# A helical minibinder against a Comamonas DUF4157 protein

A histidine on one of the target's helices is the landmark of this site, its polar ring set among alanine, valine and leucine side chains. Nearby lie a hydrophobic strand surface and a loop rich in arginine. The target is a DUF4157 domain-containing protein from Comamonas, possibly just one domain of it, and the binder is a helical miniprotein of 64 residues. All structures and binding outcomes here are computed, with no affinity measurement behind them.

Target sequence: MLWRRLLPAEQGFVLQHFGAQQGGWLAQQVRLGLRRVGDTRRALCLNGGWLSFPRACYGGASLQAPLRLDHAAVAGLFAHELLHQLQRSQGLPVTRQAVALHARQLLPGWLGGRDPYAYRAGHSARERLRQFWQAQVEQQAQMWQDHVQALVAGRPDPAWAGVARAVQAGRLRRR

Starting binder: SEEDMDYLERKLSEVDIVVEPLYRAALAIFGEEAEDYLKDFFSKLRWFLYALVIYIFEKEVANR

Predicted structure:
């Protein structure tokens, strides 16, 4: 089989960052695989929670071993793709916007090559939460990645508190 | 399903089978001086094609 369920350490990570409700659901849905072809430096999130990561993201470069979640970049990448799965579960247009994103990236910069990952960090938890709610789907995933990556790197930022509570409540958009 | 995901991964591999020779042909024509540009362009093309394949697949599954 080319896909597996989460191992206990990975389940713990998901529960830690997404909370018992959202994290429990994600831990049951998500399958992990290896990126074997294409740009092997990037992860892929497929519909239904099928996530594939570069071989180097796994311990011993093996699908049988856990993701290297003590490494901030790997933890951030995992968190990014997990948020995409939560976005998909709420009907947000992750795949459709991915097509548009990649089509736009083929255009010369003078035709509107805006960085779709860029966002302005709010100073307060309330400001950053409003920005999160207003962000496009890829920007939301990037914000979540930055938060988790900073936590794993030992650099927590209290300004993420509002976003963290919202994600753990499953609230990816303002009512 | 796992069968659907294995099928999809195989279709994504078909993108690489097409794109990689095109990249190498372009590199042979334009030379090593163009390598960074060609890597960037063909990477963007590959990910565009991946996104398109995934989108079409999701529409096919939704129509079942």
């Amino acid at each position: 089989m080319l896909w597996r369920r989460l191992l206990p350490a990975e389940q713990g990570f998901v529960l830690q960052h997404f909370g018992a409700q959202q994290g429990g659901w994600l831990a049951q849905q998500v399958r992990l695989g290896l990126r074997r072809v294409g740009d092997t430096r990037r992860a892929l999130c497929l519909n239904g929670g099928w996530l594939s990561f570069p071989r180097a993201c796994y311990g011993g470069a093996s699908l049988q071993a856990p993701l290297r979640l003590d490494h901030a970049a790997v933890a951030g990448l995992f968190a990014h793709e997990l948020l995409h799965q939560l976005q998909r579960s709420q009907g947000l247009p992750v795949t459709r916007q991915a097509v548009a994103l990649h089509a736009r990236q083929l255009l010369p910069g003078w035709l509107g090559g805006r960085d779709p990952y860029a966002y302005r960090a709010g100073h307060s938890a309330r400001e950053r939460l409003r920005q999160f709610w207003q962000a496009q789907v890829e920007q939301q995933a990037q914000m979540w990645q930055d938060h988790v990556q900073a936590l794993v790197a030992g650099r927590p930022d209290p300004a993420w508190a509002g976003v963290a509570r919202a994600v753990q409540a499953g609230r990816l958009r303002r009512r | 399903s796992e069968e659907d995901m294995d099928y999809l991964e195989r279709k994504l591999s078909e993108v690489d089978i097409v794109v990689e020779p095109l990249y190498r042909a372009a590199l042979a024509i334009f030379g090593e001086e163009a390598e960074d540009y060609l890597k960037d362009f063909f990477s963007k093309l590959r990910w565009f094609l991946y996104a398109l394949v995934i989108y079409i697949f999701e529409k096919e599954v939704a129509n079942r």

The histidine is target H102, and binder W47 and F48 lean on it from the binder's second helix. Farther along that helix, Y55 and E58 meet target T95, while the first helix runs from target W3 to target V37 and G38. Each round mutates the incumbent, the best binder so far, and is compared with it.

## The histidine helix and the binder's N-terminus

Round 1 introduces A51L, and the variant is predicted to bind far more tightly. The binder's alanine, on the second helix, rests against target A98 and V99. Leucine keeps A98 and trades V99 for H102, so its longer nonpolar side chain probably fills space that a methyl group leaves empty. Although binder D6 loses a hydrogen bond to target W3, this design becomes the incumbent.

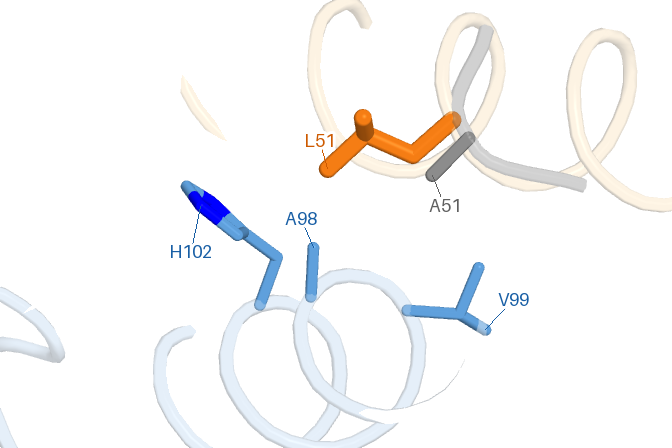
A51L beside target A98, V99 and H102, with the old side chain in gray, the new one in orange and the target's residues in blue. In every panel, a dashed line is a polar contact in that particular model; the discussion ignores those that don't recur across predictions.

Round 2 brings S1L/E2R, with much weaker predicted binding. At the binder's tip, leucine settles on target W50, which serine only grazes, but arginine fails to keep the glutamate's contact with target W3. The binder shifts, breaking the salt bridge from its E9 to target R36 and parting its Y55 from target V99. The new hydrophobic contact apparently cannot repay that disturbance, and the pair is dropped.

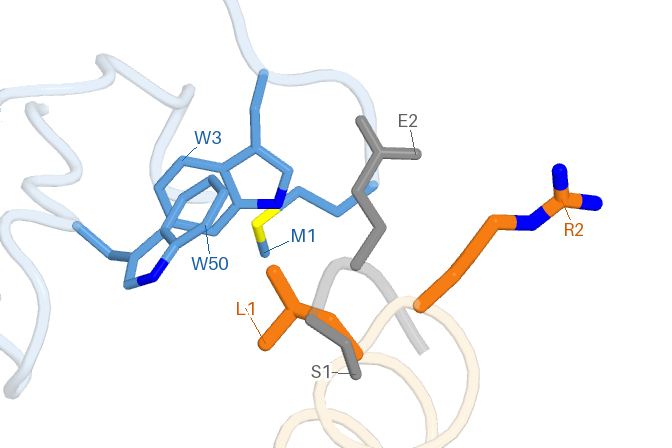
S1L/E2R near target M1, W3 and W50.

In round 3, L51V is predicted to bind far more weakly. Valine touches target A98, V99 and H102, and binder W47 even gains a hydrogen bond to target D39, so the contacts alone do not explain the decline. Valine is shorter than leucine and branches next to the backbone, which may give a looser fit and a less stable helix. Leucine stays.

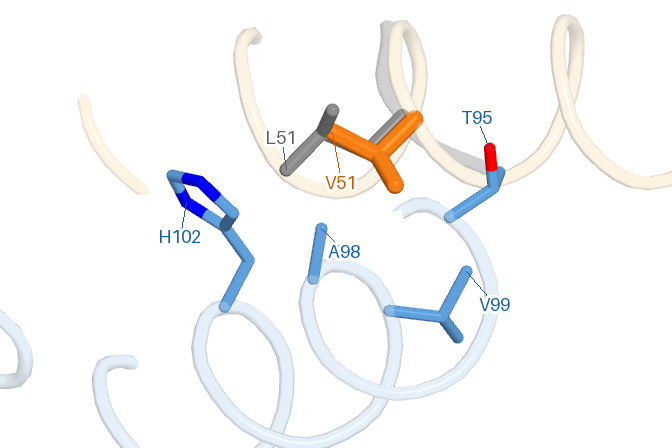
L51V with target T95, A98, V99 and H102.

## Along the second helix and across to the arginine loop

Round 4 tests L51M/E58L, and predicted binding is much weaker. No reliable bound arrangement emerges, so the new side chains' contacts are unknown. In the incumbent, binder E58 forms a salt bridge with target R88 and hydrogen bonds with target N47 and T95, none of which a leucine side chain can supply. That is a plausible cause, though the flexible methionine at 51 may contribute. Neither is kept.

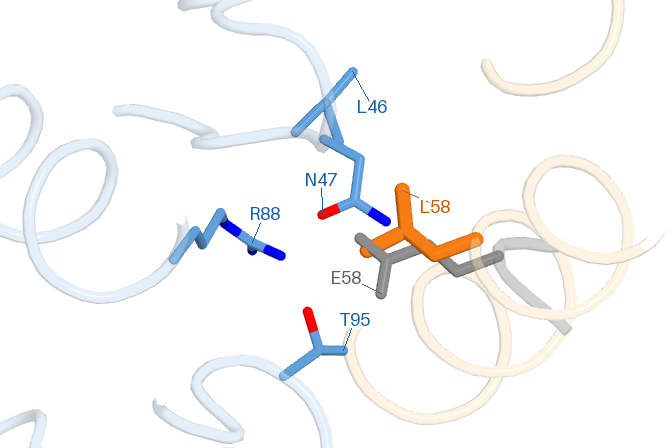
E58L laid onto the earlier design's pose, near target L46, N47, R88 and T95.

With Y50E/L51Y/E58F in round 5, the binder is predicted to bind far more weakly, and its placement is uncertain. Binder Y50 ordinarily lies on target G38 and hydrogen-bonds to its backbone. Glutamate there could bring negative charge near target D39, tyrosine at 51 adds bulk, and phenylalanine at 58 lacks the carboxylate for target R88. Any of these could matter, and all are discarded.

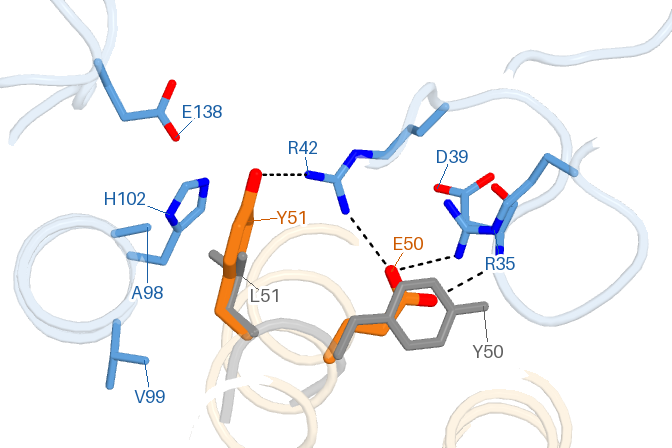
Y50E and L51Y among target R35, D39, R42, A98, V99, H102 and E138.

Round 6 makes the single mutation E9R, which is predicted to bind much more weakly. The binder's glutamate, on the first helix, pairs with target R36, whereas the arginine variant has no dependable docking position. Reversing the charge beside target R35 and R36 probably turns attraction into repulsion. The incumbent keeps E9.

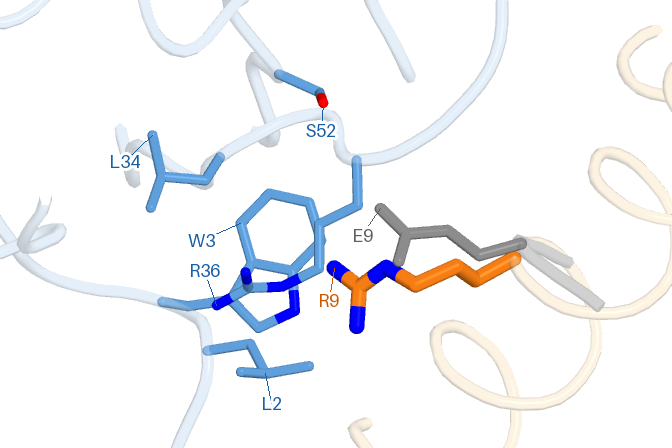
E9R near target L2, W3, L34, R36 and S52.

Y55T follows in round 7, and the prediction is for far weaker binding. The binder's tyrosine spreads across target T95, R96 and V99; with threonine, the complex cannot be modelled with confidence. A small, branched side chain presumably cannot cover the stretch of target helix that the ring spans. Tyrosine is retained.

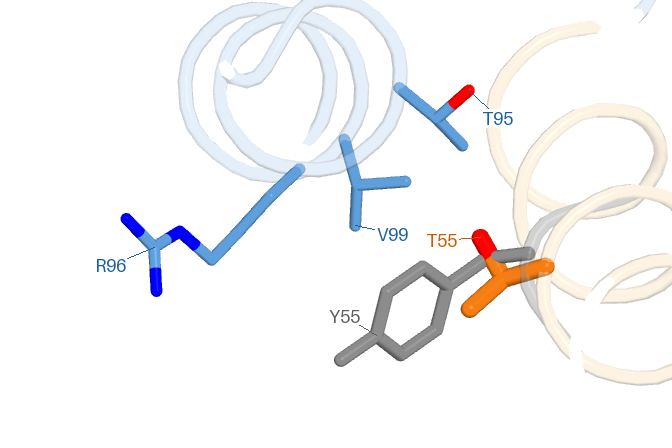
Y55T facing target T95, R96 and V99.

Round 8 combines M5E/L51K/Y55V and is predicted to bind much more weakly, with no trustworthy pose. Binder M5 normally nestles among target W3, L46 and W50, so both it and L51 exchange a nonpolar contact for a charge that would be costly to bury. Valine also removes the ring at 55. The separate effects cannot be untangled, and the incumbent stands.

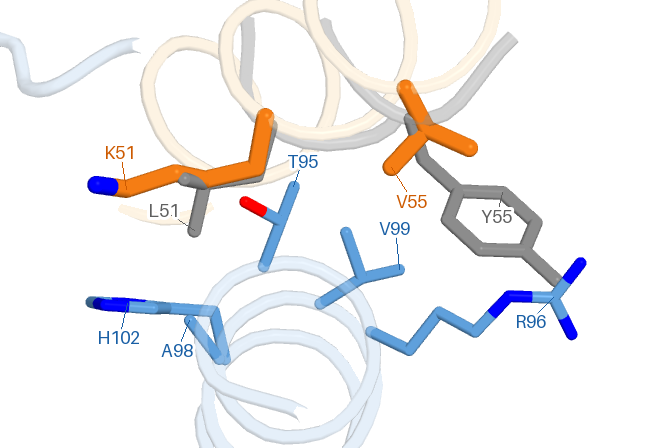
L51K and Y55V with target T95, R96, A98, V99 and H102.

For round 9's E9R/L45E/L51Q, modelled binding is far weaker and the binder's position is unresolved. The mutations remove the salt bridge to target R36, put a charge where binder L45 meets target L106, and make position 51 polar. Since E9R alone produces a large decline, this result says little about the other two. None is carried forward.

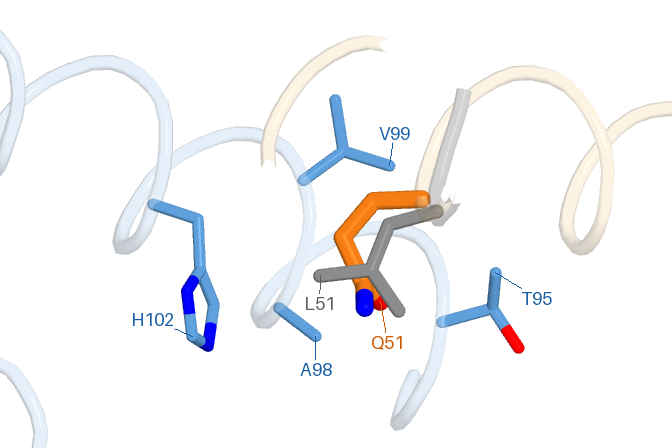
L51Q laid onto the earlier design's pose, beside target T95, A98, V99 and H102.

## The rim of the site and the aromatic contacts

Round 10 pairs E2H/Y50H, and the design is predicted to bind more tightly. Binder E2's packing on target W3 gives way to a faint contact between histidine and target L2. At 50, the tyrosine's hydrogen bond to target G38 disappears, and histidine merely brushes target R35, G38 and D39. Binder E9 gains packing on target V37, but the contacts offer no clear explanation, and neither histidine can be credited alone. Both enter the new incumbent.

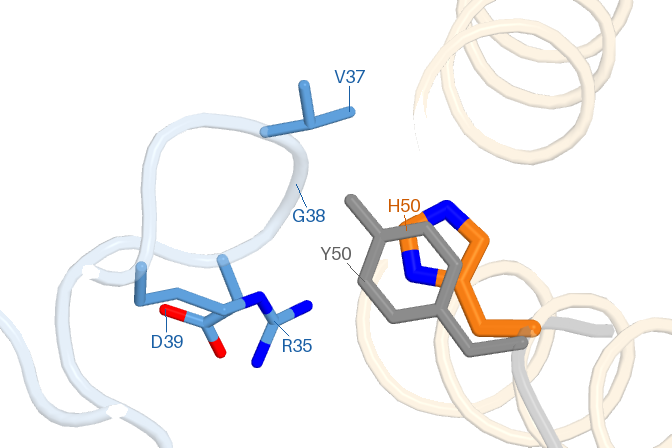
Y50H alongside target R35, V37, G38 and D39.

In round 11, L45F/F48L/Y55F is expected to bind more weakly. Phenylalanine at 45 scarcely reaches target L106, where leucine packs. Leucine at 48 keeps target V99, H102 and A103 but lets go of L106, and phenylalanine at 55 holds target T95 and R96 without V99. Binder D6 also loses a salt bridge to target R36. Despite small gains elsewhere, thinner coverage of L106 may be the cost of these conservative swaps, which are set aside.

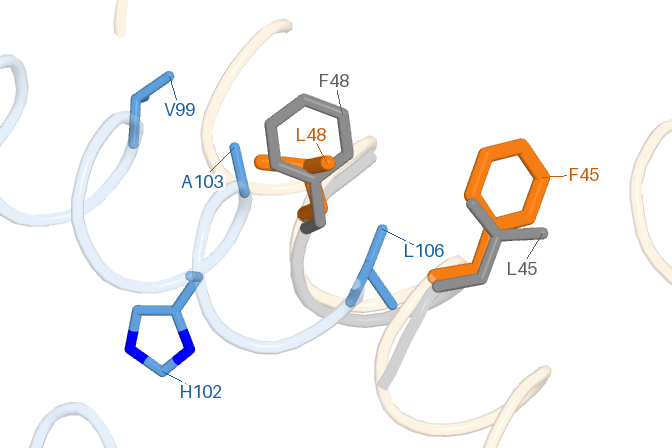
L45F and F48L against target V99, H102, A103 and L106.

Round 12, D16V/R46N, leaves predicted binding essentially unchanged. Valine packs on target G38, which the binder's aspartate only skims, while asparagine gives up most of the arginine's contact with target D39. Binder W47 and H50 pick up contacts with D39, and binder D6 loses its salt bridge to target R36. Gains and losses seem to cancel, and the incumbent remains.

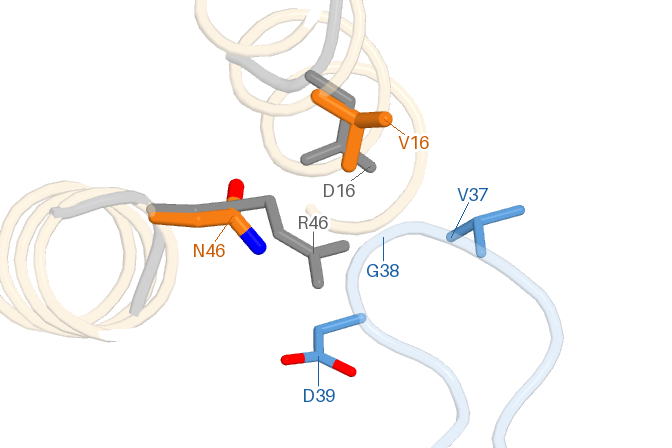
D16V/R46N near target V37, G38 and D39.

E9G/F41M is the subject of round 13, and it is predicted to bind far more weakly. Glycine forfeits the salt bridge to target R36 and most of the contact with target V37, and may also loosen the first helix. Methionine on the second helix does not hold target L106 as binder F41 does. With support apparently lost on both helices, the variant is not kept.

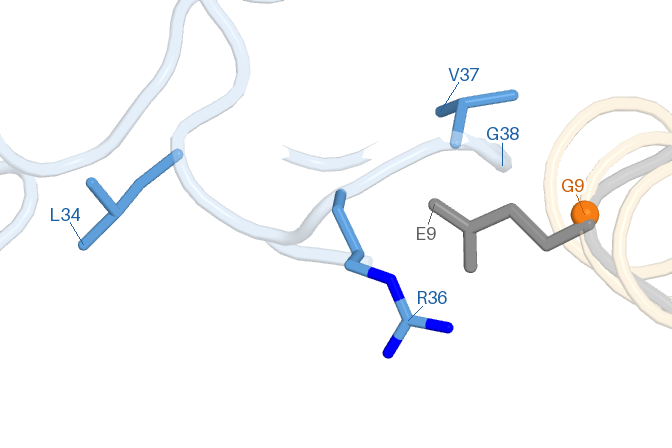
E9G with target L34, R36, V37 and G38.

## The loop and the surfaces flanking it

Round 14 introduces S13Y/A34K/S43D, for which tighter binding is predicted. Binder S13 hardly meets target V37, whereas tyrosine lies across V37 and G38, whose lack of a side chain leaves room for a ring. Aspartate at 43 forms a salt bridge with target R41 where serine has no lasting contact, and position 34 has no stable partner before or after. Binder E9 gains a salt bridge to target R35, binder L12 reaches target L44, and binder D16 hydrogen-bonds to the backbone of target D39. A closer fit along the loop probably explains the gain, though no mutation is isolated. All three pass into the incumbent.

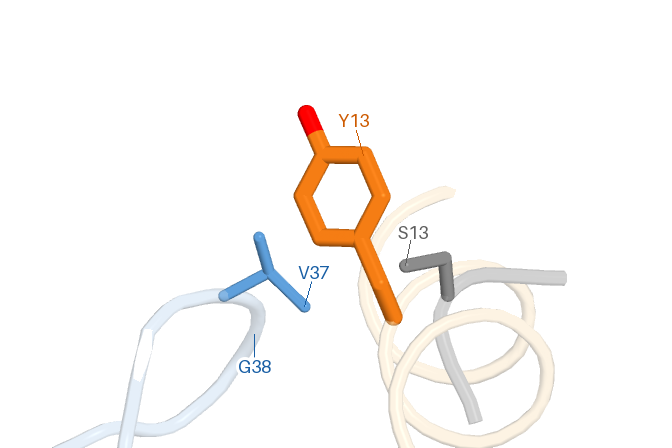
S13Y beside target V37 and G38.

Round 15 applies D6I/L51T/L52M, and predicted binding becomes much weaker. Isoleucine at 6 loses the aspartate's slight contact with target M1, while methionine at 52 packs more fully than leucine on target V99. Threonine at 51 touches target A98, V99 and H102, as valine does, and may share its drawbacks of short reach and early branching. Contacts rearrange around target L44 and L46, binder F48 leaves target V99, and binder E58 loses its bond to the backbone of target N47. The set is dropped.

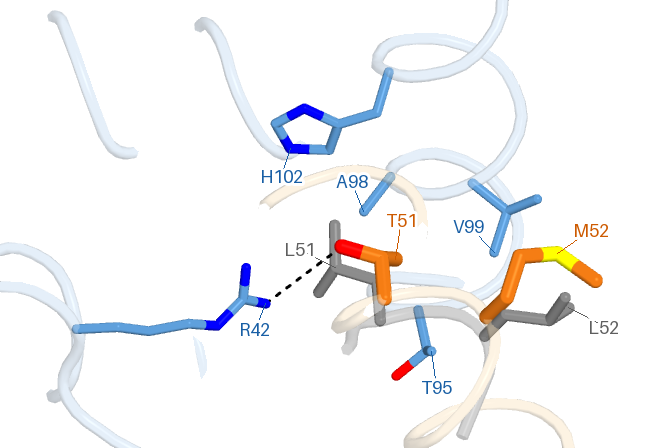
L51T and L52M among target R42, T95, A98, V99 and H102.

The H2V/D16Y variant of round 16 is predicted to bind more weakly. In the current incumbent, binder H2 packs on target W3 and W50, which valine only glances. Tyrosine at 16 keeps target G38 but loses the aspartate's packing and backbone hydrogen bond at target D39. Salt bridges from binder E9 to target R35 and from binder R46 to target D39 also vanish, suggesting a looser hold on the loop. H2 and D16 stay.

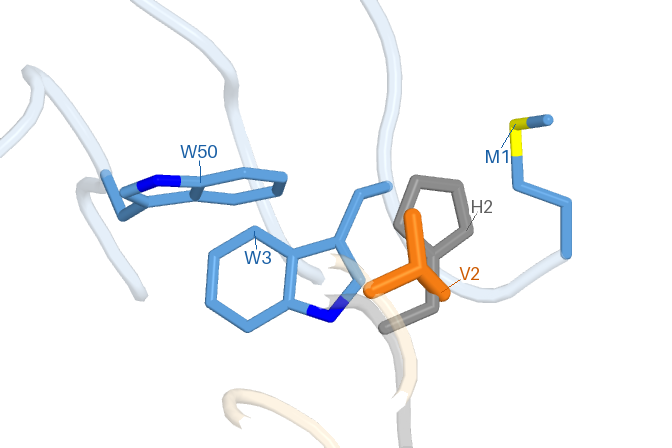
H2V near target M1, W3 and W50.

Round 17 tries E9M/F48Y/L51Y, with far weaker binding predicted. Methionine turns to target W3, abandoning the glutamate's salt bridge to target R35 and hydrogen bond to the backbone of target R36. Tyrosine at 48 preserves the phenylalanine's contacts, and tyrosine at 51 adds target V99, yet binder E58 loses its hydrogen bonds to target N47. The missing charge and the added bulk could both contribute, and the incumbent is unchanged.

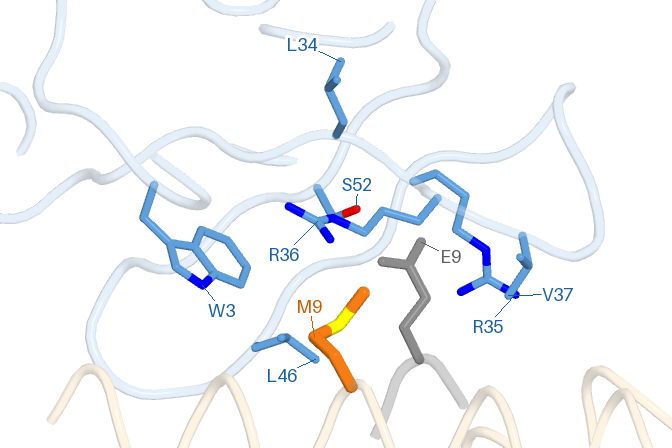
E9M with target W3, L34, R35, R36, V37, L46 and S52.

## What the target asks of a binder

The best design is that of round 14, carrying E2H/S13Y/A34K/S43D/Y50H/A51L. It has a confidently modelled interface and is predicted to bind far more tightly than the starting binder.

Final binder: SHEDMDYLERKLYEVDIVVEPLYRAALAIFGEEKEDYLKDFFDKLRWFLHLLVIYIFEKEVANR

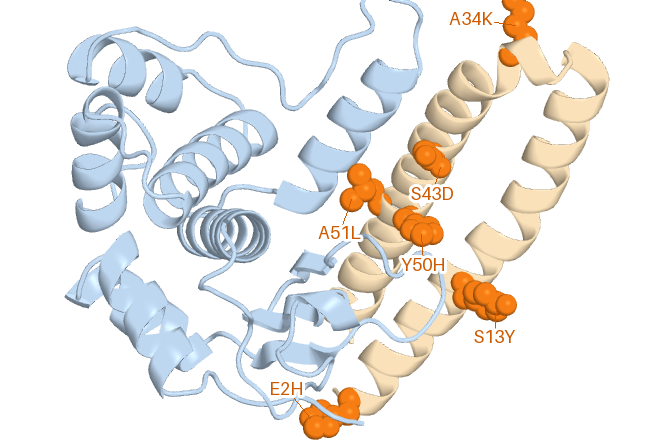
The whole final complex, with the target in pale blue, the binder in pale orange and the side chains that differ from the start as orange spheres.

The predictions favor a nonpolar face along the target's histidine helix. Binder position 51 is best served by leucine, which outperforms both alanine and valine against target A98 and H102. Position 55 favors tyrosine over threonine, probably for its broad ring. Binder W47 and F48 also cover H102, binder F41, L45 and F48 share target L106, and binder M5, L8 and I54 cover target L46, although none of these is tested alone.

Around that face, the predictions favor acidic partners for the target's arginines: binder E9 for target R35 and R36 and, on evidence from combined mutations, binder E58 for target R88 and binder D43 for target R41. Binder Y13 over the loop and histidines at 2 and 50 accompany predicted gains, with their individual shares unknown. The changes to avoid are a positive charge at 9, short branched side chains at 51 or 55 and, more tentatively, charges within the nonpolar face or a hydrophobic residue in place of the glutamate at 9 or 58.